# Side-chain swaps in an antibody against UPF0235 protein CJD35_18490

The target was CJD35_18490, a bacterial protein of the UPF0235 family, and the binder was an antibody Fv. Numbering runs sequentially along each chain rather than following an antibody scheme.

Target sequence: MARPKVSCPPRADILALVDGAGRLPVRVTPNASADAITLATADGILHVRTTATPEGGKANEAVLKLLAAALGQPVSALELLRGSTGRNKIVRVI

Starting design: VH: EVQLVESGGGLVQPGGSLKLSCAASGFTFSDHYMNWVRQAPGKGLEWVARILNKDADYDTYYADSVKDRFTISRDDSKNTAYLQMNNLKTEDTAVYYCARVSGDGEDPGFYWGQGTLVTVSS VL: QTVVTQEPSLTVSPGGTVTLTCGSSTGAGARLPQANWVQQKPGQAPRGLIGSATNRYSGTPARFSGSLLGGKAALTLSGVQPEDEAEYYCLLVYRQRWVFGGGTKLTVL

The two are predicted to dock like this:
Amino acid sequence: MARPKVSCPPRADILALVDGAGRLPVRVTPNASADAITLATADGILHVRTTATPEGGKANEAVLKLLAAALGQPVSALELLRGSTGRNKIVRVI
Amino acid sequence: EVQLVESGGGLVQPGGSLKLSCAASGFTFSDHYMNWVRQAPGKGLEWVARILNKDADYDTYYADSVKDRFTISRDDSKNTAYLQMNNLKTEDTAVYYCARVSGDGEDPGFYWGQGTLVTVSS
Amino acid sequence: QTVVTQEPSLTVSPGGTVTLTCGSSTGAGARLPQANWVQQKPGQAPRGLIGSATNRYSGTPARFSGSLLGGKAALTLSGVQPEDEAEYYCLLVYRQRWVFGGGTKLTVL
């Protein structure tokens, strides 16, 4: 069975936001009605919507899984560098 | 009402230093990245520097033309961004703007200050 | 070196229609769907017009529209007014840096 369809931009468009140190700024909306990844309109921030709750790493885990799928990478290739408790996060992308 | 107000410009000799300020109001300053953009007389807009917010460890980025001479910083408790300019050259003569853009979430918009003139001349 | 390319100048009659383009042959072209358009009238500070290639910022007149056209971002002015005489910049955010185009000087005659 196919995995659920998630609205997301092409991989290359996401990678165009990653800085020279492999860091990707992300803004998260937890408790959303559906998972989605959208590009920021202007300022280099990737918007991630997740159905996961904000508690205790659930949203963080969901965000890493969504990004990994969008980038075609295993989750282990990504690392949450900052923002474990806030909506604004930094993810390292190899 | 969103406002950005630059200050600190003036006349300085080559090799000198100036520190610019960008005072922000009307939005949650700490949620946003801040940028400096300059415009030399009769020329186009040139991006100078960018500082991210606390969640991004206040990471900074610089145009190659100013790297190692200019330092961008911010003080979130004062809602102010700064540009420390050292070893100024005549080609740094420009109006300096601070700017902030957001297209999603809270405080959407692309806002600019009125600019502050820096003249580097002997 | 990342390059964002715009027409250097364009001329349009009052009431006419003109389209400005913004492109990049570098990796920054991946950011064209999130392009910003900035207006600067003579002697004034810049003003944001459009973000995400198509979305007017508050206060942008409806005669300005943004689109993606043939691998470029495009700004179309329909029913051009004399006060639209200005320089128009395309801005792409690429790898956390702002990259401006050279600007298009629009003359309304």
């Amino acid at each position: 069975m196919a995995r659920p369809k998630v609205s997301c931009p092409p991989r290359a468009d996401i990678l165009a936001l990653v800085d020279g140190a492999g860091r990707l700024p992300v803004r998260v909306t937890p408790n959303a009605s559906a998972d989605a990844i959208t590009l920021a309109t202007a300022d280099g921030i990737l918007h991630v919507r997740t159905t996961a709750t904000p508690e205790g790493g659930k949203a963080n885990e969901a965000v890493l899984k969504l990004l990994a799928a969008a980038l075609g990478q295993p989750v282990s290739a990504l690392e949450l560098l900052r923002g474990s408790t806030g909506r604004n996060k930094i993810v390292r992308v190899i | 009402e969103v406002q950005l107000v630059e200050s600190g410009g003036g006349l300085v000799q080559p090799g000198g230093s100036l520190k610019l300020s960008c005072a922000a109001s009307g939005f949650t300053f700490s949620d946003h990245y801040m940028n400096w953009v300059r415009q030399a007389p009769g020329k186009g807009l040139e991006w100078v520097a960018r500082i991210l917010n606390k969640d991004a460890d206040y990471d900074t980025y610089y145009a190659d033309s100013v790297k190692d001479r200019f330092t961008i910083s911010r003080d979130d408790s004062k809602n102010t961004a700064y540009l420390q300019m050292n070893n100024l050259k005549t080609e740094d003569t420009a109006v300096y703007y601070c700017a902030r853009v957001s297209g999603d979430g809270e405080d959407p918009g692309f806002y600019w200050g009125q600019g502050t003139l820096v003249t580097v001349s002997s | 070196q990342t390059v964002v390319t715009q027409e250097p100048s364009l001329t349009v009659s009052p009431g006419g229609t003109v389209t400005l383009t913004c492109g990049s042959s570098t990796g920054a072209g991946a950011r064209l769907p999130q392009a910003n358009w900035v207006q600067q009238k003579p002697g004034q500070a810049p003003r944001g017009l459009i973000g995400s290639a198509t979305n007017r910022y508050s206060g942008t007149p409806a005669r300005f529209s943004g689109s993606l056209l043939g691998g470029k971002a495009a700004l179309t002015l329909s029913g051009v007014q004399p006060e639209d005489e200005a320089e128009y910049y395309c801005l792409l955010v690429y790898r956390q840096r702002w990259v401006f185009g050279g600007g298009t000087k629009l003359t309304v005659l």

The site centered on a target loop running from A40 to G44, flanked by hydrophobic L39 and I45. It also took in a helix carrying A16 and L17, the loop after it, and an arginine-rich strand surface that included R23, R27, R49 and R82.

Every structure and every reported effect came from computational prediction, not measurement. Each variant was built on the best design so far, called the incumbent, and compared with it.

## 1. Heavy-chain D55E and light-chain N36R

Relative to the starting design, heavy-chain D55E with light-chain N36R was predicted to bind far worse. In CDR-H2, D55 had hydrogen-bonded to target N88, while N36 in CDR-L1 had only grazed target T41 and A42.

The variant could not be placed reliably on the target, so its contacts were unknown. Both side chains grew and may have crowded the interface, but neither could be blamed individually. The starting design stayed.

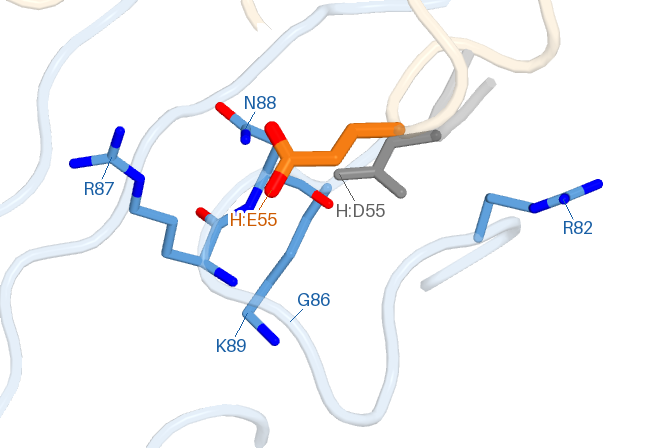
Heavy-chain D55E laid onto the earlier pose near target R82, R87 and N88, with the old side chain gray, the new one orange and target residues blue. In every panel, a dashed line is a polar contact in that particular model; the discussion ignores those that don't recur across predictions.

## 2. Heavy-chain G105E

Swapping in heavy-chain G105E gave a stronger predicted binder. This CDR-H3 glycine had made no lasting contact, whereas the glutamate formed a salt bridge with target R49. Nearby, heavy-chain D104 gained a salt bridge with target R87, although heavy-chain Y33 slipped off target D43.

The likely benefit was an acidic side chain placed within reach of the target's basic surface. The variant became the incumbent.

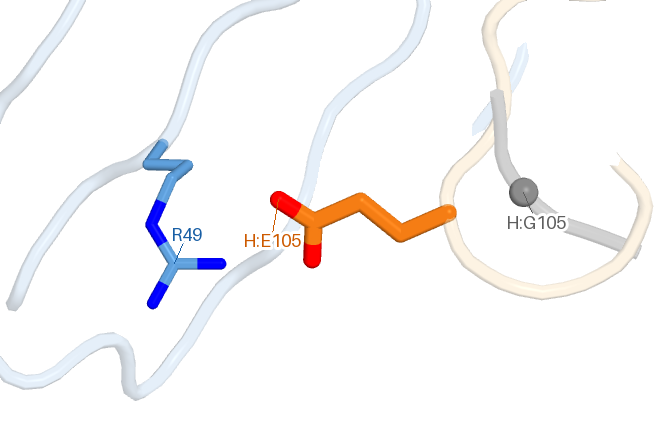
Heavy-chain G105E with target R49.

## 3. Heavy-chain S102K and light-chain Y94V

The variant with heavy-chain S102K and light-chain Y94V was modelled as binding much worse. S102 in CDR-H3 had brushed the target lightly. The lysine gained a backbone hydrogen bond with target A42 but brought a positive charge close to target R27. In CDR-L3, Y94 had rested against target A16, and the shorter valine held no steady contact.

Charge repulsion, lost packing or both could explain the drop, which new salt bridges elsewhere did not prevent. Both swaps were discarded.

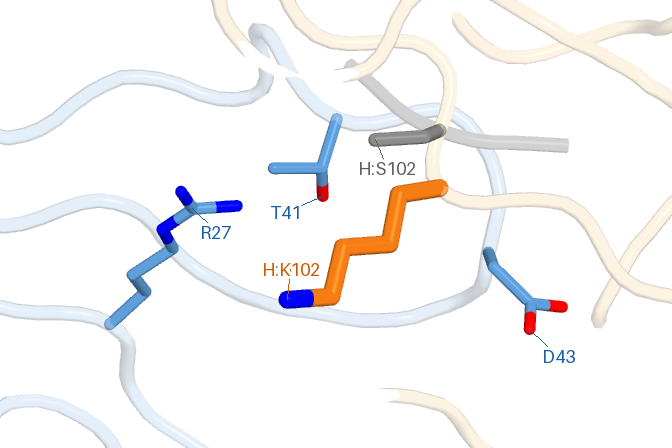
Heavy-chain S102K with target R27, T41 and D43.

## 4. Heavy-chain Y33S and light-chain S52N

Against the incumbent, the computed effect of heavy-chain Y33S with light-chain S52N was strongly negative for binding. The Y33 ring in CDR-H1 had covered target P25 and I45, while serine merely skimmed target D43. In CDR-L2, S52 had hydrogen-bonded to the target backbone at A40 and T41, and asparagine engaged only T41.

Each swap gave up something plausibly useful, so their shares of the cost were unclear. Neither was kept.

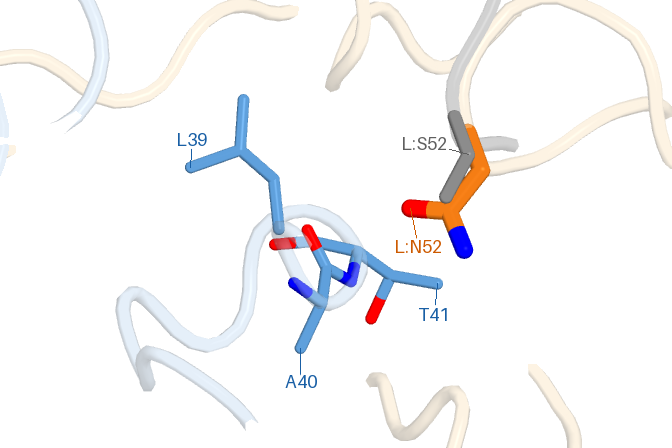
Light-chain S52N with target L39, A40 and T41.

## 5. Light-chain R31G

Relative to the incumbent, light-chain R31G was predicted to bind better. This CDR-L1 arginine had lain against target A16 and L17 in the starting design, but in the incumbent it only grazed target D13. Glycine made no stable contact either.

The contacts did not explain the gain, though shedding a long, little-used side chain may have let the loop settle more easily. The swap joined heavy-chain G105E in the new incumbent.

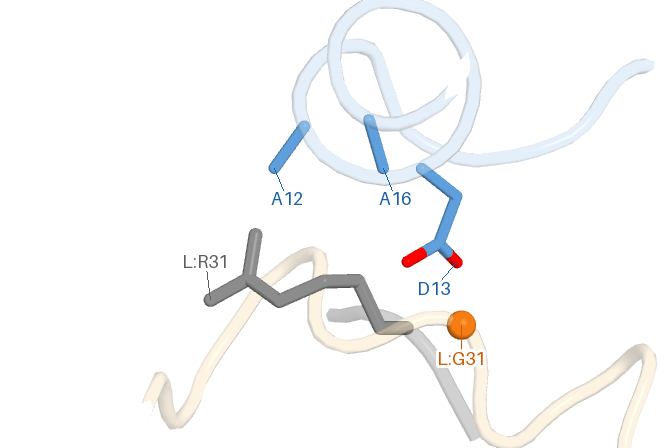
Light-chain R31G with target A12, D13 and A16.

## 6. Light-chain N36K and L91W

Swapping in light-chain N36K and L91W left a weaker predicted binder. N36 had been hydrogen-bonded to target T41, and L91 in CDR-L3 had just reached target A42. Neither replacement held on to the target, and heavy-chain V101 lost its packing against target T41 and A42.

The added bulk may have disturbed how the central target loop sat between the chains. The incumbent stood.

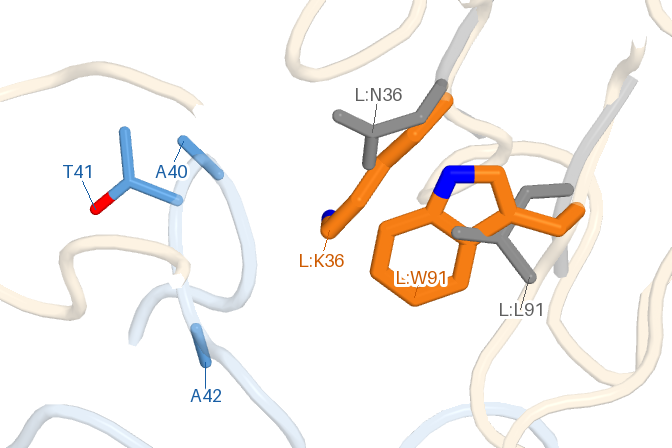
Light-chain N36K and L91W with target A40, T41 and A42.

## 7. Light-chain S52F

The light-chain S52F variant was expected to bind worse. Phenylalanine spread across target L39, A40 and T41 but gave up serine's hydrogen bond to the T41 backbone. Heavy-chain V101 and light-chain Q34 and N36 also lost contacts with that threonine.

Exposed backbone needs polar partners, so a small hydroxyl probably suited this spot better than a large nonpolar ring. Serine was retained.

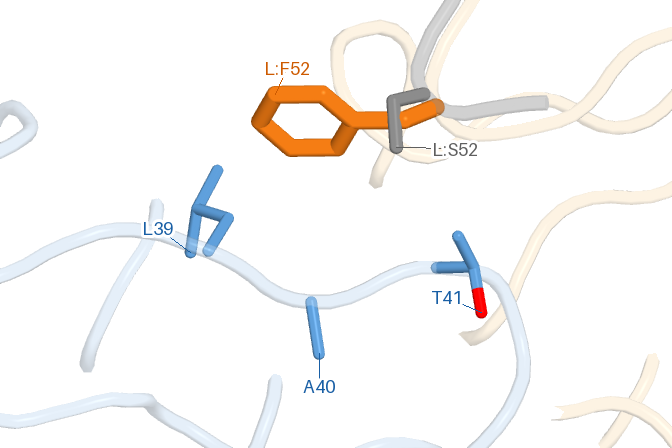
Light-chain S52F with target L39, A40 and T41.

## 8. Heavy-chain S102M

The computed effect of heavy-chain S102M on binding was about flat. Serine had made only glancing contact with target T41 and D43, and methionine did much the same with T41. Elsewhere, light-chain Q34 gained contacts while heavy-chain V101 lost some.

The position apparently had room for a longer neutral side chain but offered it little to grip. The swap was not carried forward.

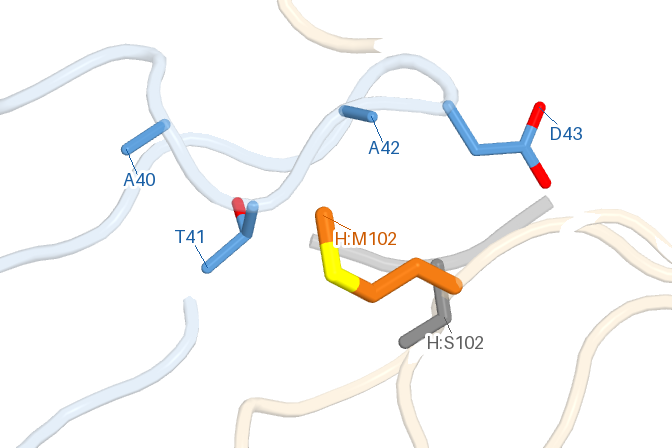
Heavy-chain S102M with the target loop from A40 to D43.

## 9. Light-chain R95G

Relative to the incumbent, light-chain R95G was predicted to bind far worse. This CDR-L3 arginine had paired its backbone with that of target A16, while its side chain hydrogen-bonded to the backbone of target V18. Glycine preserved only the A16 bond.

The missing side-chain bond may have mattered, and glycine's flexibility may also have loosened a loop that lay directly against the target. The swap was rejected.

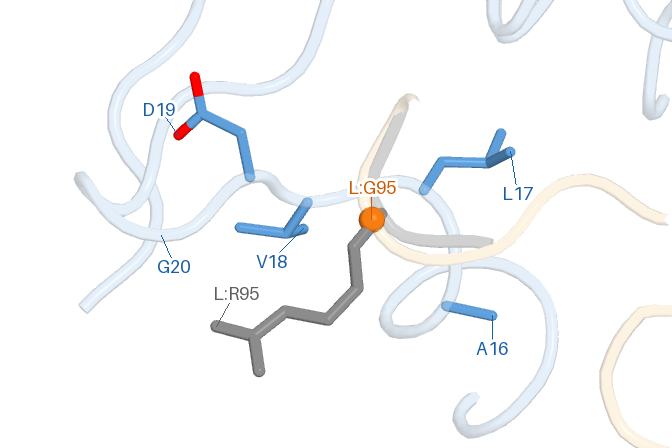
Light-chain R95G with target residues A16 through G20.

## 10. Light-chain R95W

Swapping in light-chain R95W produced a much weaker binder in the prediction. Like glycine, tryptophan kept the backbone bond with target A16 and lost the bond to target V18. Light-chain N36 and Y57 also lost hydrogen bonds to target T41.

Since a large residue fared poorly too, flexibility alone could not explain this position. Arginine's reach, charge or hydrogen-bond donors seemed the likelier requirement, and it stayed.

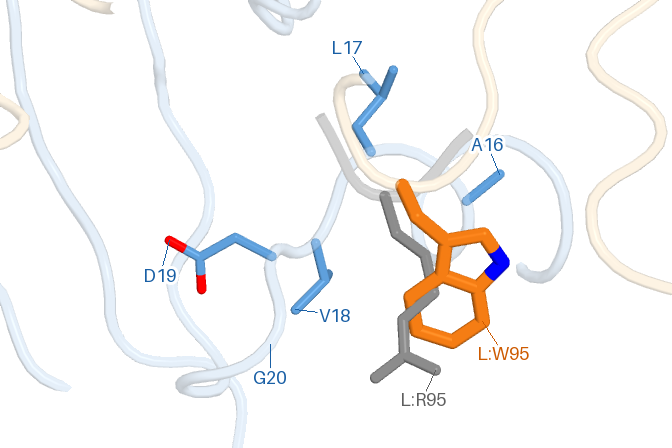
Light-chain R95W with target residues A16 through G20.

## 11. Heavy-chain V101T

The heavy-chain V101T variant was modelled as binding worse. V101 in CDR-H3 had nestled against target T41, A42 and D43. Threonine added a hydrogen bond to the D43 backbone but let go of T41, which also lost contacts with light-chain Q34, N36 and Y57.

Valine and threonine have similar shapes, so the result suggested that a methyl group served better here than a hydroxyl, which is costly to strip of water. Valine was kept.

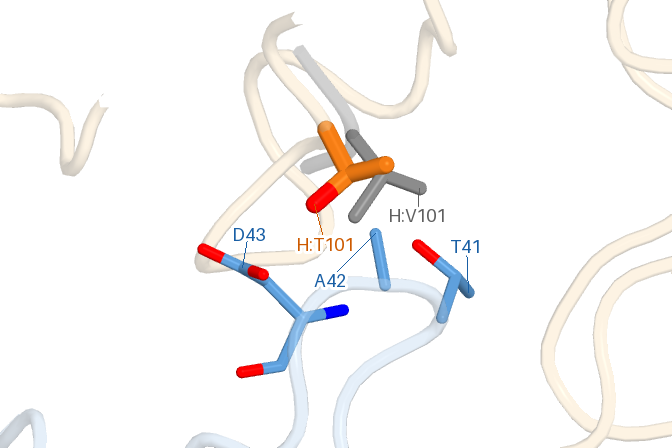
Heavy-chain V101T with target T41, A42 and D43.

## 12. Light-chain N36Y and R95I

Against the incumbent, light-chain N36Y with R95I had a strongly negative computed effect on binding. The original residues had hydrogen-bonded to target T41 and the target V18 backbone, respectively. No trustworthy pose emerged for the variant.

Isoleucine's side chain cannot donate a hydrogen bond, and tyrosine may have been too large beside the central loop, but the pair could not be disentangled. The incumbent was unchanged.

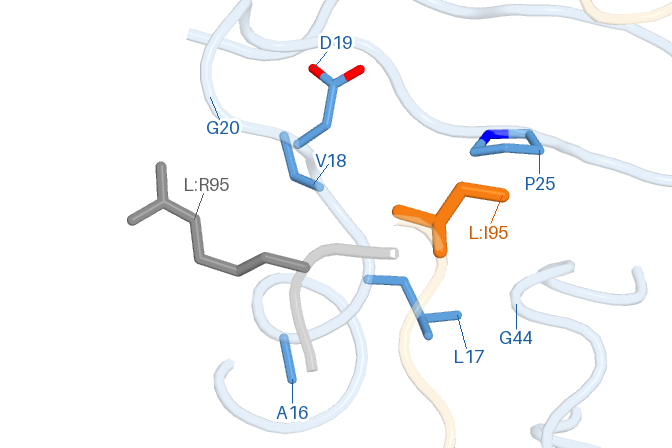
Light-chain R95I laid onto the earlier pose near target A16, V18, P25 and G44.

## 13. Heavy-chain Y33S

Relative to the incumbent, heavy-chain Y33S on its own was predicted to bind worse. Tyrosine had leaned on target I45, and serine made no consistent contact, probably leaving that hydrophobic side chain less covered.

The drop was smaller than in variant 4, hinting that light-chain S52N had added a cost there, although the incumbents differed. Tyrosine remained.

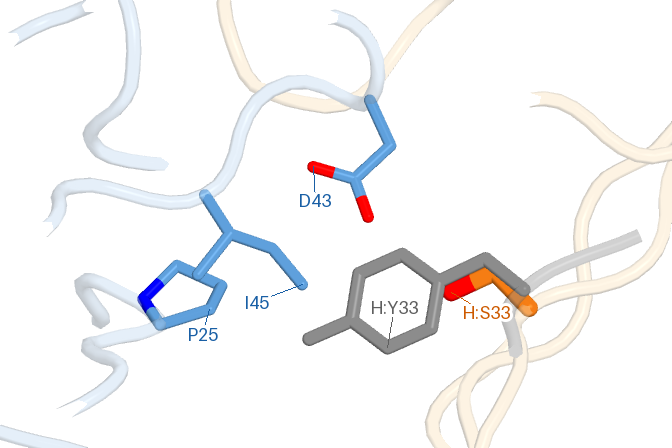
Heavy-chain Y33S with target P25, D43 and I45.

## 14. Light-chain Q34F

Swapping in light-chain Q34F weakened predicted binding. This CDR-L1 glutamine had lain along target L39, A40 and T41. Phenylalanine instead met target L17 and L39, and light-chain N36 lost its hydrogen bond to target T41.

The ring found hydrophobic partners, but apparently at the expense of the hold on the central loop. The swap was set aside.

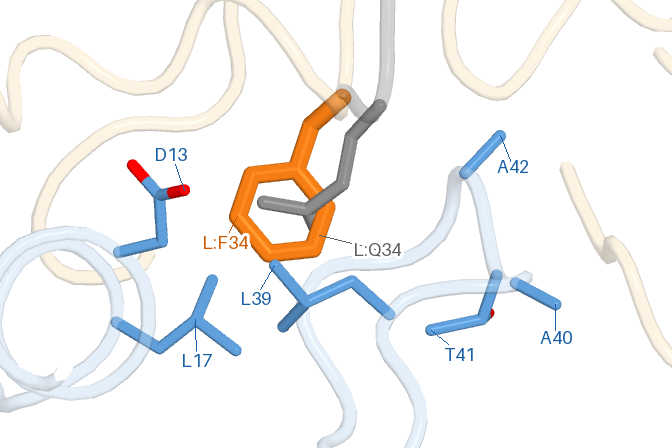
Light-chain Q34F with target L17, L39, A40 and T41.

## 15. Heavy-chain A56G and G103V

The variant with heavy-chain A56G and G103V was predicted to bind better. In CDR-H2, A56 had sat against target I90, and glycine kept only a faint touch there and at target R23. In CDR-H3, G103 had offered a backbone hydrogen bond to target D43. Valine's backbone bonded to target R27 instead, and the residue packed against target R27 and I45. Heavy-chain R50 also regained a salt bridge with target D43.

The new nonpolar packing was a plausible source of the gain, but neither swap was tested alone. Both entered the new incumbent.

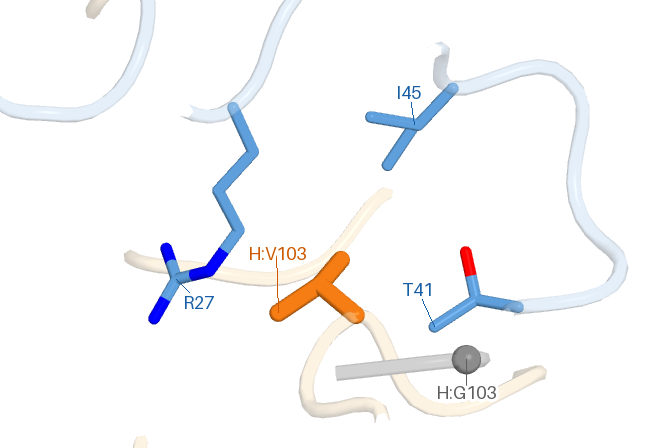
Heavy-chain G103V with target R27, T41 and I45, showing the old binder laid onto the new pose.

## 16. Heavy-chain K54Q

Computed binding for heavy-chain K54Q was about level with the incumbent. This CDR-H2 lysine had hydrogen-bonded to target R82 through its backbone, and glutamine had no persistent contact. The lysine's charge therefore seemed dispensable.

Light-chain R95 also lost its bond to target V18 without evident cost, a caution against explaining that arginine's value by this bond alone. The incumbent was retained.

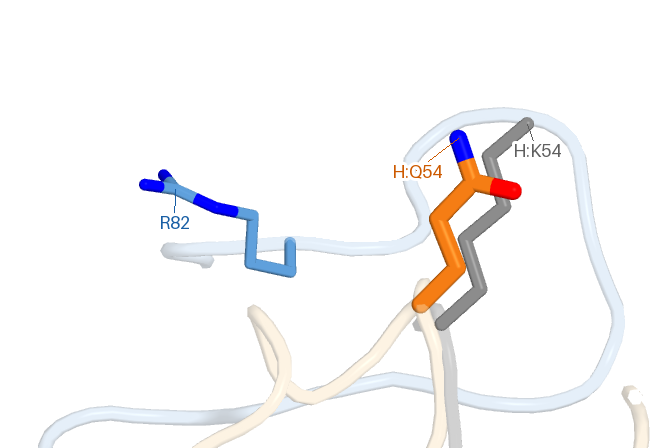
Heavy-chain K54Q with target R82.

## 17. Heavy-chain Y33W

Relative to the incumbent, heavy-chain Y33W was expected to bind worse. Tryptophan extended tyrosine's contact with target I45 to include P25 and D43. However, heavy-chain V103 lost its backbone bond to target R27, and heavy-chain E105 came away from target A40.

The larger ring may have displaced CDR-H3. With serine also disfavored, tyrosine looked the best fit of the sizes tried, and it stayed.

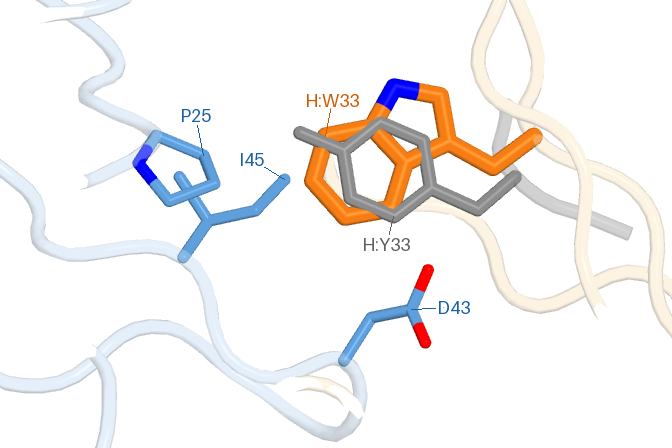
Heavy-chain Y33W with target P25, D43 and I45.

## 18. Heavy-chain N53Y

Swapping in heavy-chain N53Y gave a weaker modelled binder. This CDR-H2 asparagine had scarcely reached target N88, whereas tyrosine pressed against both I45 and N88. Some polar contacts appeared elsewhere, but heavy-chain R50 lost its salt bridge with target D43, and heavy-chain D55 and V103 lost hydrogen bonds to target N88 and R27.

Making room for the ring seemed to cost more than its packing returned. The swap was dropped.

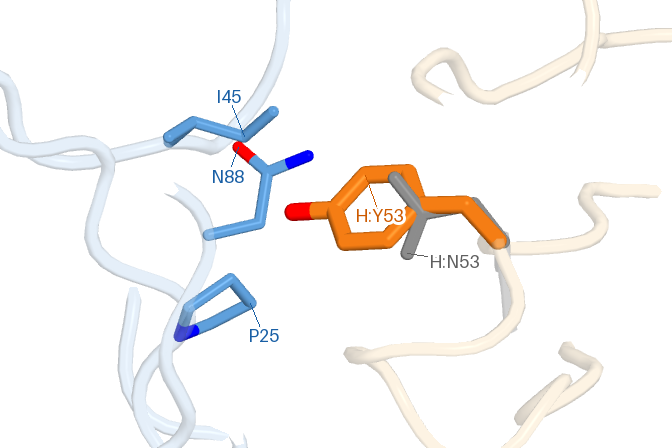
Heavy-chain N53Y with target P25, I45 and N88.

## The final design and what the predictions favored

The best design was variant 15, which carried heavy-chain A56G, G103V and G105E together with light-chain R31G. It was predicted to bind far better than the start, and its interface was modelled with confidence.

Final design: VH: EVQLVESGGGLVQPGGSLKLSCAASGFTFSDHYMNWVRQAPGKGLEWVARILNKDGDYDTYYADSVKDRFTISRDDSKNTAYLQMNNLKTEDTAVYYCARVSVDEEDPGFYWGQGTLVTVSS VL: QTVVTQEPSLTVSPGGTVTLTCGSSTGAGAGLPQANWVQQKPGQAPRGLIGSATNRYSGTPARFSGSLLGGKAALTLSGVQPEDEAEYYCLLVYRQRWVFGGGTKLTVL

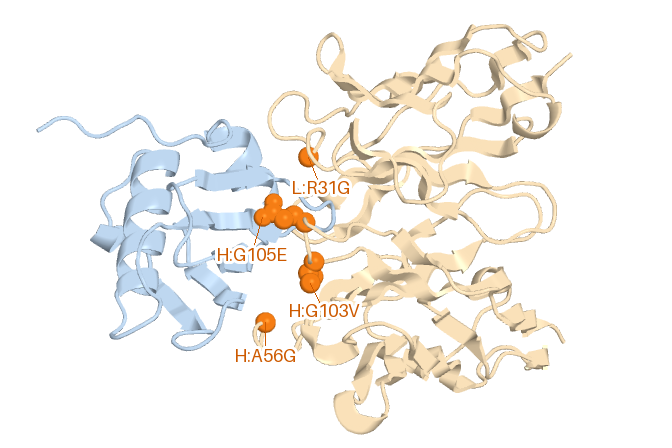
The whole final complex, with the target pale blue, the binder pale orange and side chains that differ from the start as orange spheres.

The predictions favored a close grip on the target's A40 to G44 loop. That meant nonpolar valine at heavy-chain 101, and polar light-chain Q34, N36 and S52 hydrogen-bonding to the loop's backbone. Heavy-chain R50 and light-chain W98, neither of them varied, held target D43. Near the target helix, light-chain Y94, R95 and Q96 carried the interface, with arginine strongly preferred at 95, while glycine did better than arginine at light-chain 31.

The target's basic strands suited acidic partners, most clearly heavy-chain E105 opposite R49. Heavy-chain D57 and D59 likewise paired with target R82 and R23, and heavy-chain D55 bonded to target N88. Target I45 was best covered by heavy-chain Y33, joined by heavy-chain V103, which was tested only alongside A56G.

The predictions argued against bulky residues beside the central loop, against resizing heavy-chain Y33 and, less certainly, against positive charge near target R27. Above all, they disfavored aromatic rings that added packing at the price of established hydrogen bonds.